The target is the YokE-like PH domain-containing protein from Leptospira.

Target sequence: MNHSIEESARKRIEREAKSLIKYGYGTVCSEKENELGLCLFHYKQKDKSLYLRTRGLEWGSEKVFFKEIEKVGFASLKEITLLGAKAARKEMDIELSMQNGNRIKLTFPFPVFSILATLLHQLAELSKSSPENHK

Starting nanobody, numbered sequentially along the chain: QVQLQESGGGLVQAGGSLRLSCAASGYDFSLMIFGWYRQAPGKEREFVAAIDWGGDTTYADSVKGRFTISRDNAKNTVYLQMNSLKPEDTAVYYCAAFRLGFGLLDYWGQGTQVTVSS

In silico complex, binder last:
Amino acid sequence: MNHSIEESARKRIEREAKSLIKYGYGTVCSEKENELGLCLFHYKQKDKSLYLRTRGLEWGSEKVFFKEIEKVGFASLKEITLLGAKAARKEMDIELSMQNGNRIKLTFPFPVFSILATLLHQLAELSKSSPENHK
Amino acid sequence: QVQLQESGGGLVQAGGSLRLSCAASGYDFSLMIFGWYRQAPGKEREFVAAIDWGGDTTYADSVKGRFTISRDNAKNTVYLQMNSLKPEDTAVYYCAAFRLGFGLLDYWGQGTQVTVSS
Repeated sequence: MNHSIEESARKRIEREAKSLIKYGYGTVCSEKENELGLCLFHYKQKDKSLYLRTRGLEWGSEKVFFKEIEKVGFASLKEITLLGAKAARKEMDIELSMQNGNRIKLTFPFPVFSILATLLHQLAELSKSSPENHK
Repeated sequence: QVQLQESGGGLVQAGGSLRLSCAASGYDFSLMIFGWYRQAPGKEREFVAAIDWGGDTTYADSVKGRFTISRDNAKNTVYLQMNSLKPEDTAVYYCAAFRLGFGLLDYWGQGTQVTVSS
């Protein structure tokens, strides 16, 4: 069960990472496996790095398990719905609402923001659909 | 291809209520952001309300406290509950869906007429 979820997560991350890398955003990750799993994708945004792994992500010094994400949201929902095709030059914030009540903000240029927000939403939902406990 | 079909419009007296529905198909509903917009004759289309995949909402100031957007992922349907209606709410109401890709992809219904008589 957890292996099947992690394998599904890996396939989704690899697919989106390939797309992002093809368009000049980020690289395949060479970092060693840690408690968040295999490293699949690295993107440096200014002075912080995003690492996507099979069970979670790192953003700067923050470590986040997908199963701990309560919700993936946006700082400006109205702005997103008004921008349409004109969004390409903006940096946008993904807001992770954690199950413990904490909030984590990740900031990316719109194409990276757009793909990652959708991917993180899917991974958080996938991790919550398992009937097994994660301990 | 995403398809959106609005329903529930009609004629209602001022102070009344109406519920609009928007049925969506052709893509994973759970990955979409939805909005309601309206256009009165001779005016530009204006934002009414939006809801994201997690259920967070935002509203135009002119409808806040009177209108409620909601979504039912099991029925692939978005709703706009309109209460305390005023003649100035008279417009064609459009459902819109937004898909995040490299750009923002938007899809629109054909609209449903709401007429509020005094």

Every structure and binding outcome here comes from computation, not measurement.

The first candidate is I51P/F98M. The nanobody's I51 (CDR2) only grazes target L77, while its F98 (CDR3) rests against target T81. Predicted binding is greatly reduced, and no reliable bound arrangement emerges. Proline may disrupt the strand leading into CDR2, but the mutations can't be judged separately. The starting design stays.

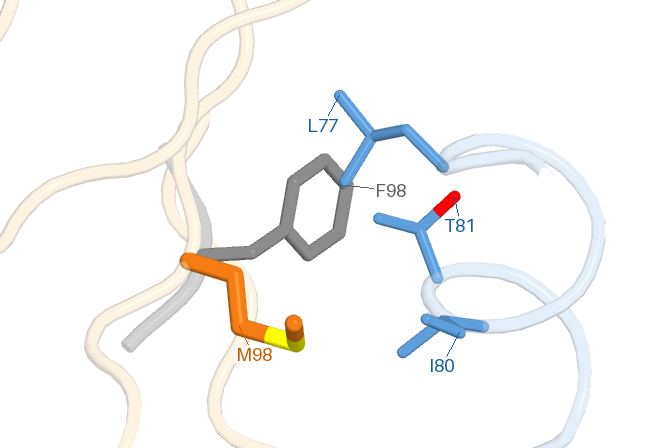
F98M near target L77, I80 and T81, with the old side chain gray, the new one orange and target residues blue. Here and below, any dashes link polar atoms that lie close in one sampled model; a bond that most other predictions lack is treated as absent in the text.

Next is I33L/W53F. I33 in CDR1 touches target F74. W53 in CDR2 lies against target F74, A117, T118 and H121 and hydrogen-bonds to the V72 backbone. The pair reduces predicted binding and is dropped. Both new residues keep the packing, but the V72 bond disappears. Phenylalanine lacks tryptophan's ring NH, which is a plausible cause.

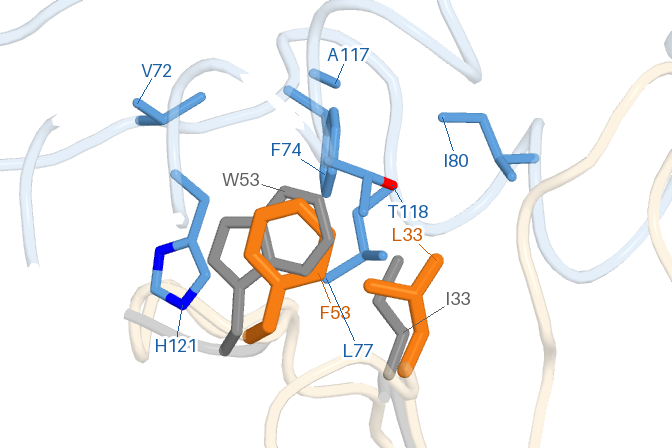
W53F/I33L with target V72, F74, A117, T118 and H121.

D56G/G103M changes D56 (CDR2), which forms a salt bridge with target K71, and G103 (CDR3), which brushes target F110 and S114. Predicted binding is essentially unchanged, so the starting design remains. G56 loses the salt bridge and M103 hardly reaches F110. The charge pair may be worth little, unless the mutations offset each other.

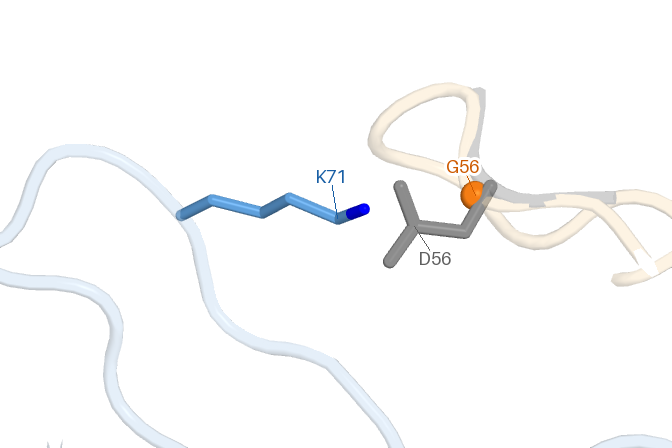
D56G beside target K71.

In G54W/L104Y, the old G54 (CDR2) has little contact with target K71, and L104 (CDR3) sits against target I80 and G84. Predicted binding is reduced, and neither mutation is kept. W54 reaches target K71, H121 and E125 and bonds to the V72 backbone, while Y104 bonds to the I80 backbone and touches G84 and F110. The nanobody's S30 loses its backbone bond to target H121, but the contacts don't clearly explain the decline.

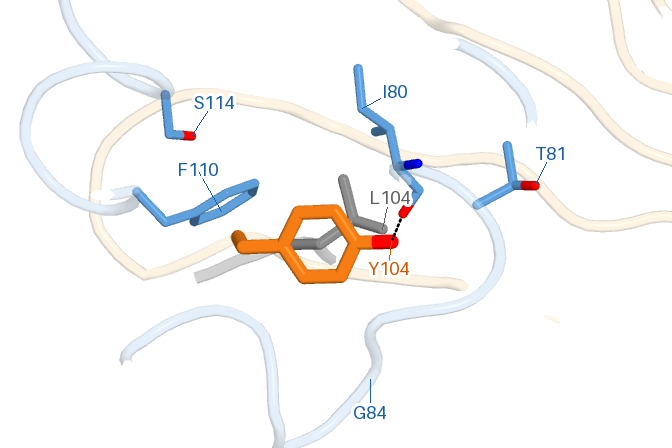
L104Y with target I80, G84 and F110.

G101A/F102M alters neighbors in CDR3. G101 makes a backbone hydrogen bond to target S114, and F102 lies against target Y23, Y25, P111 and I115. Predicted binding improves, making this the best design so far. M102 trades Y25 for L20, and the backbones of M102 and G103 now bond to S114 in place of residue 101. The nanobody's L100 also gains target F113. Flexible methionine may fit this hydrophobic patch better, or alanine may steady the loop.

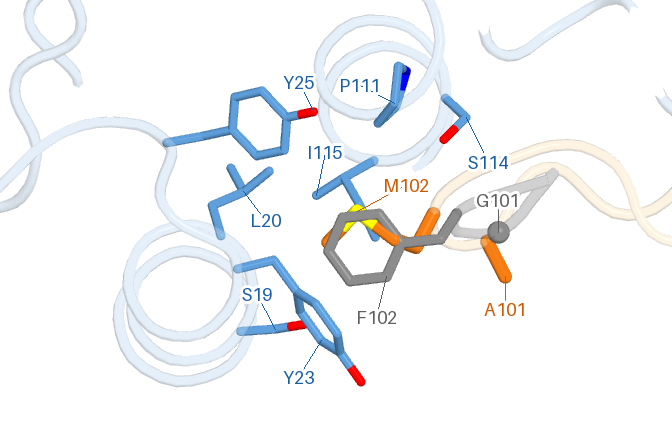
F102M/G101A with target L20, Y23, Y25, P111, S114 and I115.

On that background comes I33L/G54N, replacing the isoleucine against target F74 and the glycine near target K71. Again predicted binding is improved, and both mutations carry forward. L33 still touches F74, while N54 lies along K71 and hydrogen-bonds to the V72 backbone. W53 gains a bond to target H121, though S30 loses its own. A small amide seems suited to this exposed strand backbone, but leucine may contribute too.

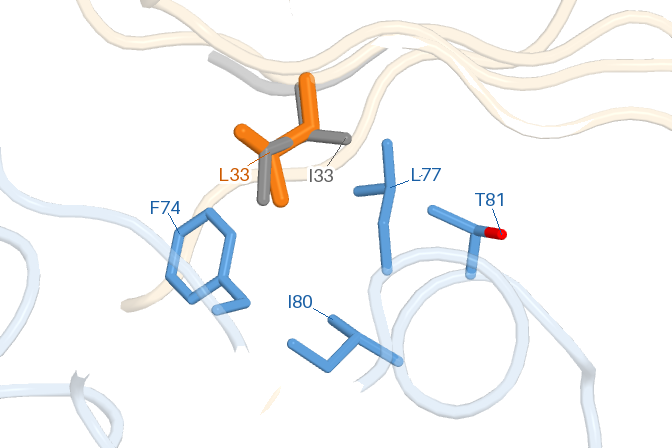
I33L with target F74, L77, I80 and T81.

W53M replaces the tryptophan that covers target F74, A117, T118 and H121 and now bonds to both V72 and H121. The result is reduced predicted binding, so W53 stays. Methionine keeps only the packing against F74 and H121. It probably can't span the gap between the target's strand and helix, and it has no hydrogen-bond donor.

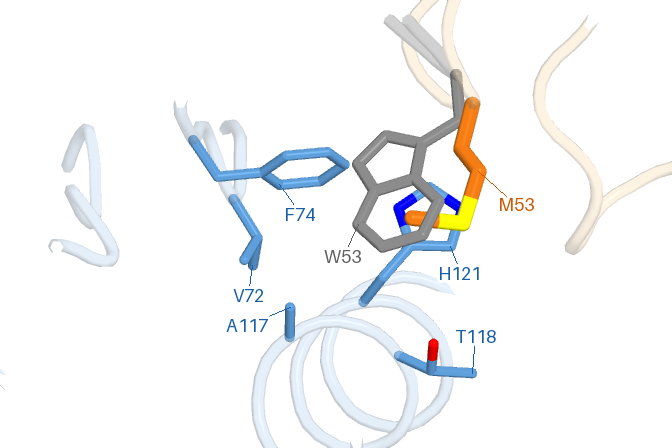
W53M with target V72, F74, A117, T118 and H121.

The next candidate, D52Y/G103S, changes D52 in CDR2, which nestles against target F74 and L77, and G103, whose backbone bonds to target S114. Predicted binding falls sharply, and the pair is discarded. Y52 adds bonds to the F74 and L77 backbones, but S103 loses the S114 bond. The nanobody's framework also loses contacts, Y37 with the target's T81 backbone and F47 with L82. The bulky tyrosine may be pushing the surfaces apart.

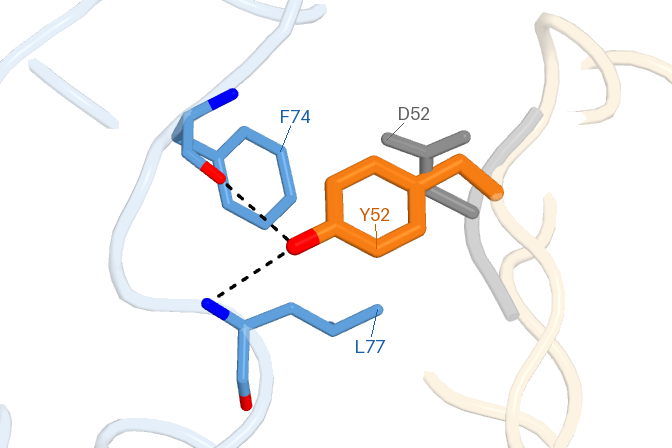
D52Y against target F74 and L77.

L31F puts a ring in CDR1 where leucine touches target Q122. Predicted binding is reduced, and leucine is retained. F31 contacts both Q122 and H121, while W53 loses its bond to H121. The ring may be competing with tryptophan for that histidine.

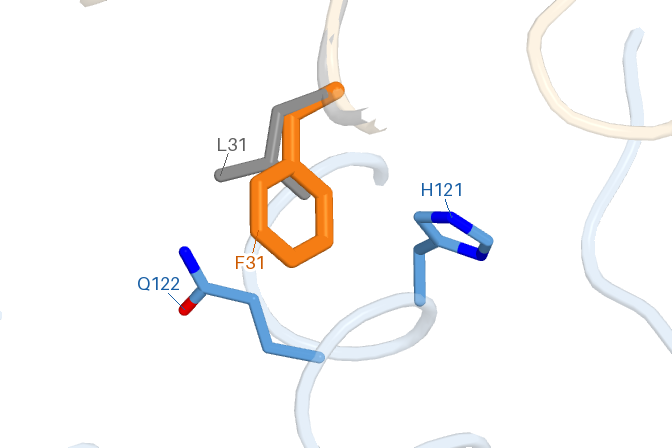
L31F beside target H121 and Q122.

W53L tries a branched side chain in place of the tryptophan reaching from target V72 and F74 to H121. A large reduction in predicted binding rules it out. Leucine touches F74, T118 and H121 but makes no hydrogen bonds, and the nanobody's L33 and D52 both lose F74. The big ring seems to help seat its neighbors as well.

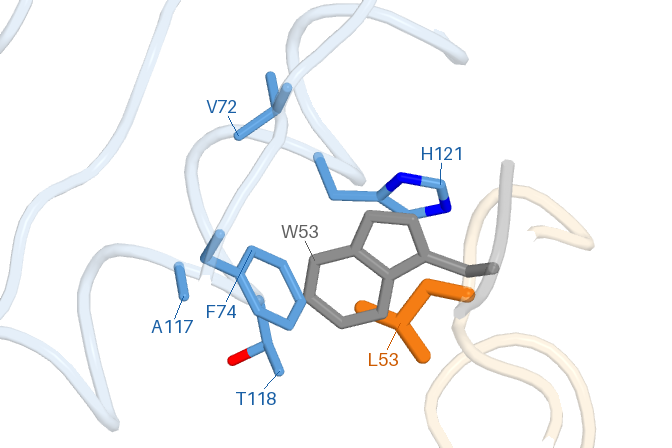
W53L with target V72, F74, A117, T118 and H121.

F98L/L104Y changes F98, against target T81, and L104, now against target I80 and F110. This leaves predicted binding about the same, and the best design so far stands. L98 shifts to I80 and Y104 touches F110. The bonding to target S114 moves from M102 and G103 to A101, and W53 loses its H121 bond. The loop appears to rearrange without net gain.

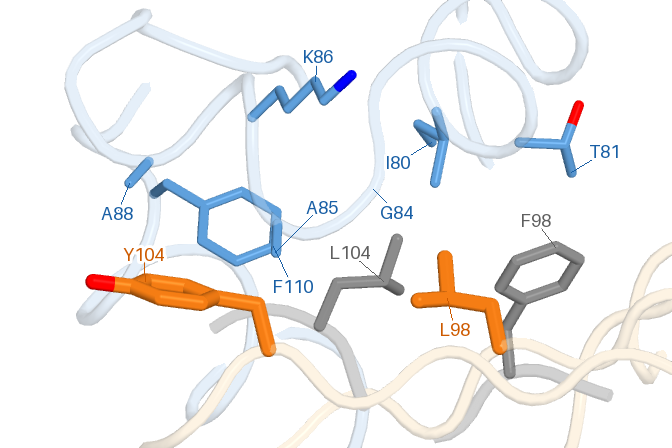
L104Y/F98L with target I80, T81 and F110.

S30T/N54D alters S30, now only grazing target H121, and N54, which touches target K71 and bonds to the V72 backbone. Predicted binding is strongly reduced, so neither is adopted. T30 makes as little contact as serine. D54 still touches K71, but loses the V72 bond and puts a negative charge near target E125. Repulsion and the missing amide donor are the likely reasons.

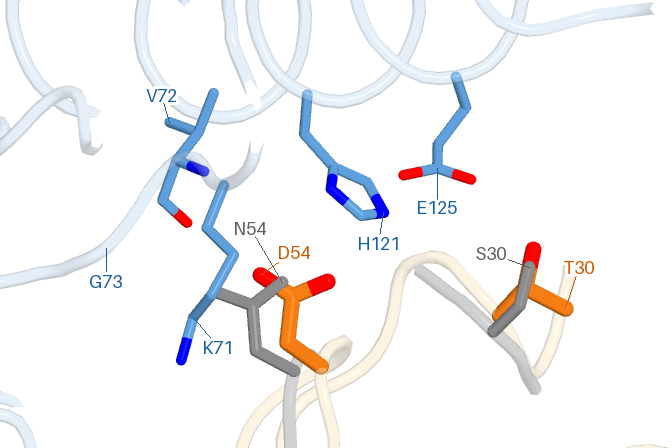
N54D/S30T with target K71, V72, H121 and E125.

D52L/F98S replaces the aspartate against target F74 and L77 and the phenylalanine against target T81. Predicted binding drops steeply, with no trustworthy complex to inspect, and the pair is set aside. Aspartate may help shape CDR2, and serine may leave a gap beside T81, but neither idea can be checked here.

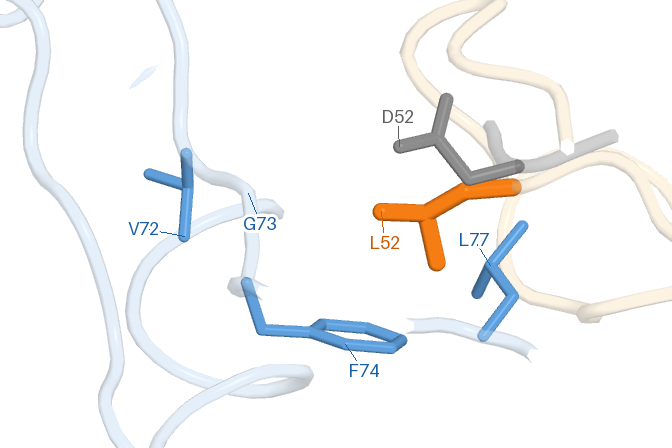
D52L near target V72, G73, F74 and L77.

W53F now appears alone, removing the tryptophan's ring NH from its site among target V72, F74, A117, T118 and H121. Predicted binding is reduced, and W53 is kept. Phenylalanine retains F74 and H121 but loses A117, T118 and the hydrogen bonds. As methionine and leucine also suggest, hydrophobicity alone seems insufficient here.

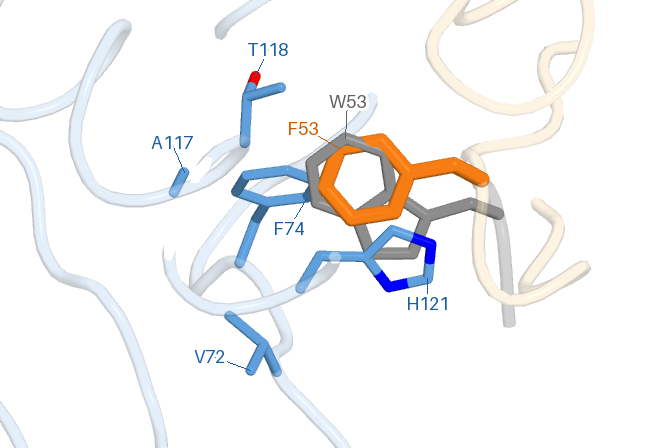
W53F with target V72, F74, A117, T118 and H121.

L104R puts a charged residue where leucine touches target I80 and F110. Predicted binding is improved, and the mutation is kept. Arginine still lies against F110 and hydrogen-bonds to the target backbone at I80, L82 and G84, while the nanobody's framework Y37 and W108 gain target L83. Its guanidinium group probably suits the carbonyls exposed where the target's helix ends in a loop.

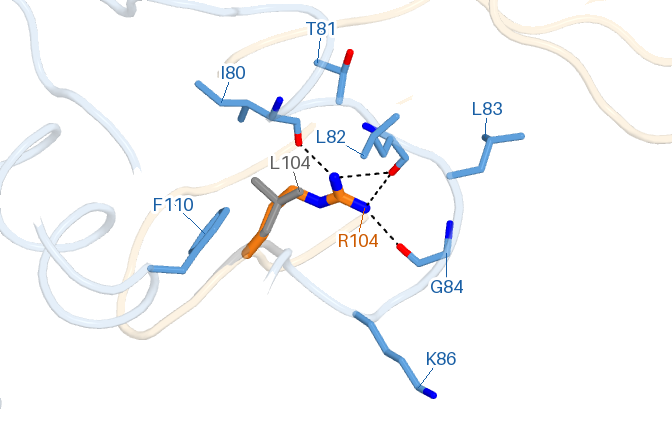
L104R with target I80, L82, G84 and F110.

The best design overall carries I33L/G54N/G101A/F102M/L104R. It has a confidently modelled interface and far better predicted binding than the start.

Final sequence: QVQLQESGGGLVQAGGSLRLSCAASGYDFSLMLFGWYRQAPGKEREFVAAIDWNGDTTYADSVKGRFTISRDNAKNTVYLQMNSLKPEDTAVYYCAAFRLAMGRLDYWGQGTQVTVSS

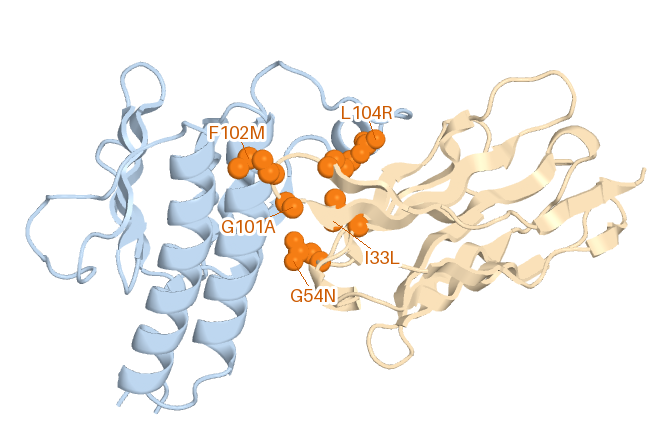
The final complex, with the target pale blue, the nanobody pale orange and the changed side chains as orange spheres.

For this target, the predictions favor hydrophobic packing combined with hydrogen bonds to exposed target backbone. The clearest preferences are tryptophan at nanobody position 53, spanning target V72, F74 and the helix around T118 and H121, and arginine at 104, facing the backbone from I80 to G84. Leucine is preferred over phenylalanine at 31.

With less certainty, because they arrived in pairs, the predictions favor a neutral amide at 54, leucine at 33 against target F74, and alanine at 101 followed by methionine in the target's L20, Y23, P111 and I115 patch. The best design also keeps D52 against target F74 and L77, CDR3 backbone bonds to S114, and Y37 and F98 against T81.

Avoid shrinking W53, and be wary of negative charge near target E125, bulkier or hydrophobic replacements for D52, and proline at 51. Extra contacts alone don't guarantee better predicted binding, especially when a larger side chain costs its neighbors theirs.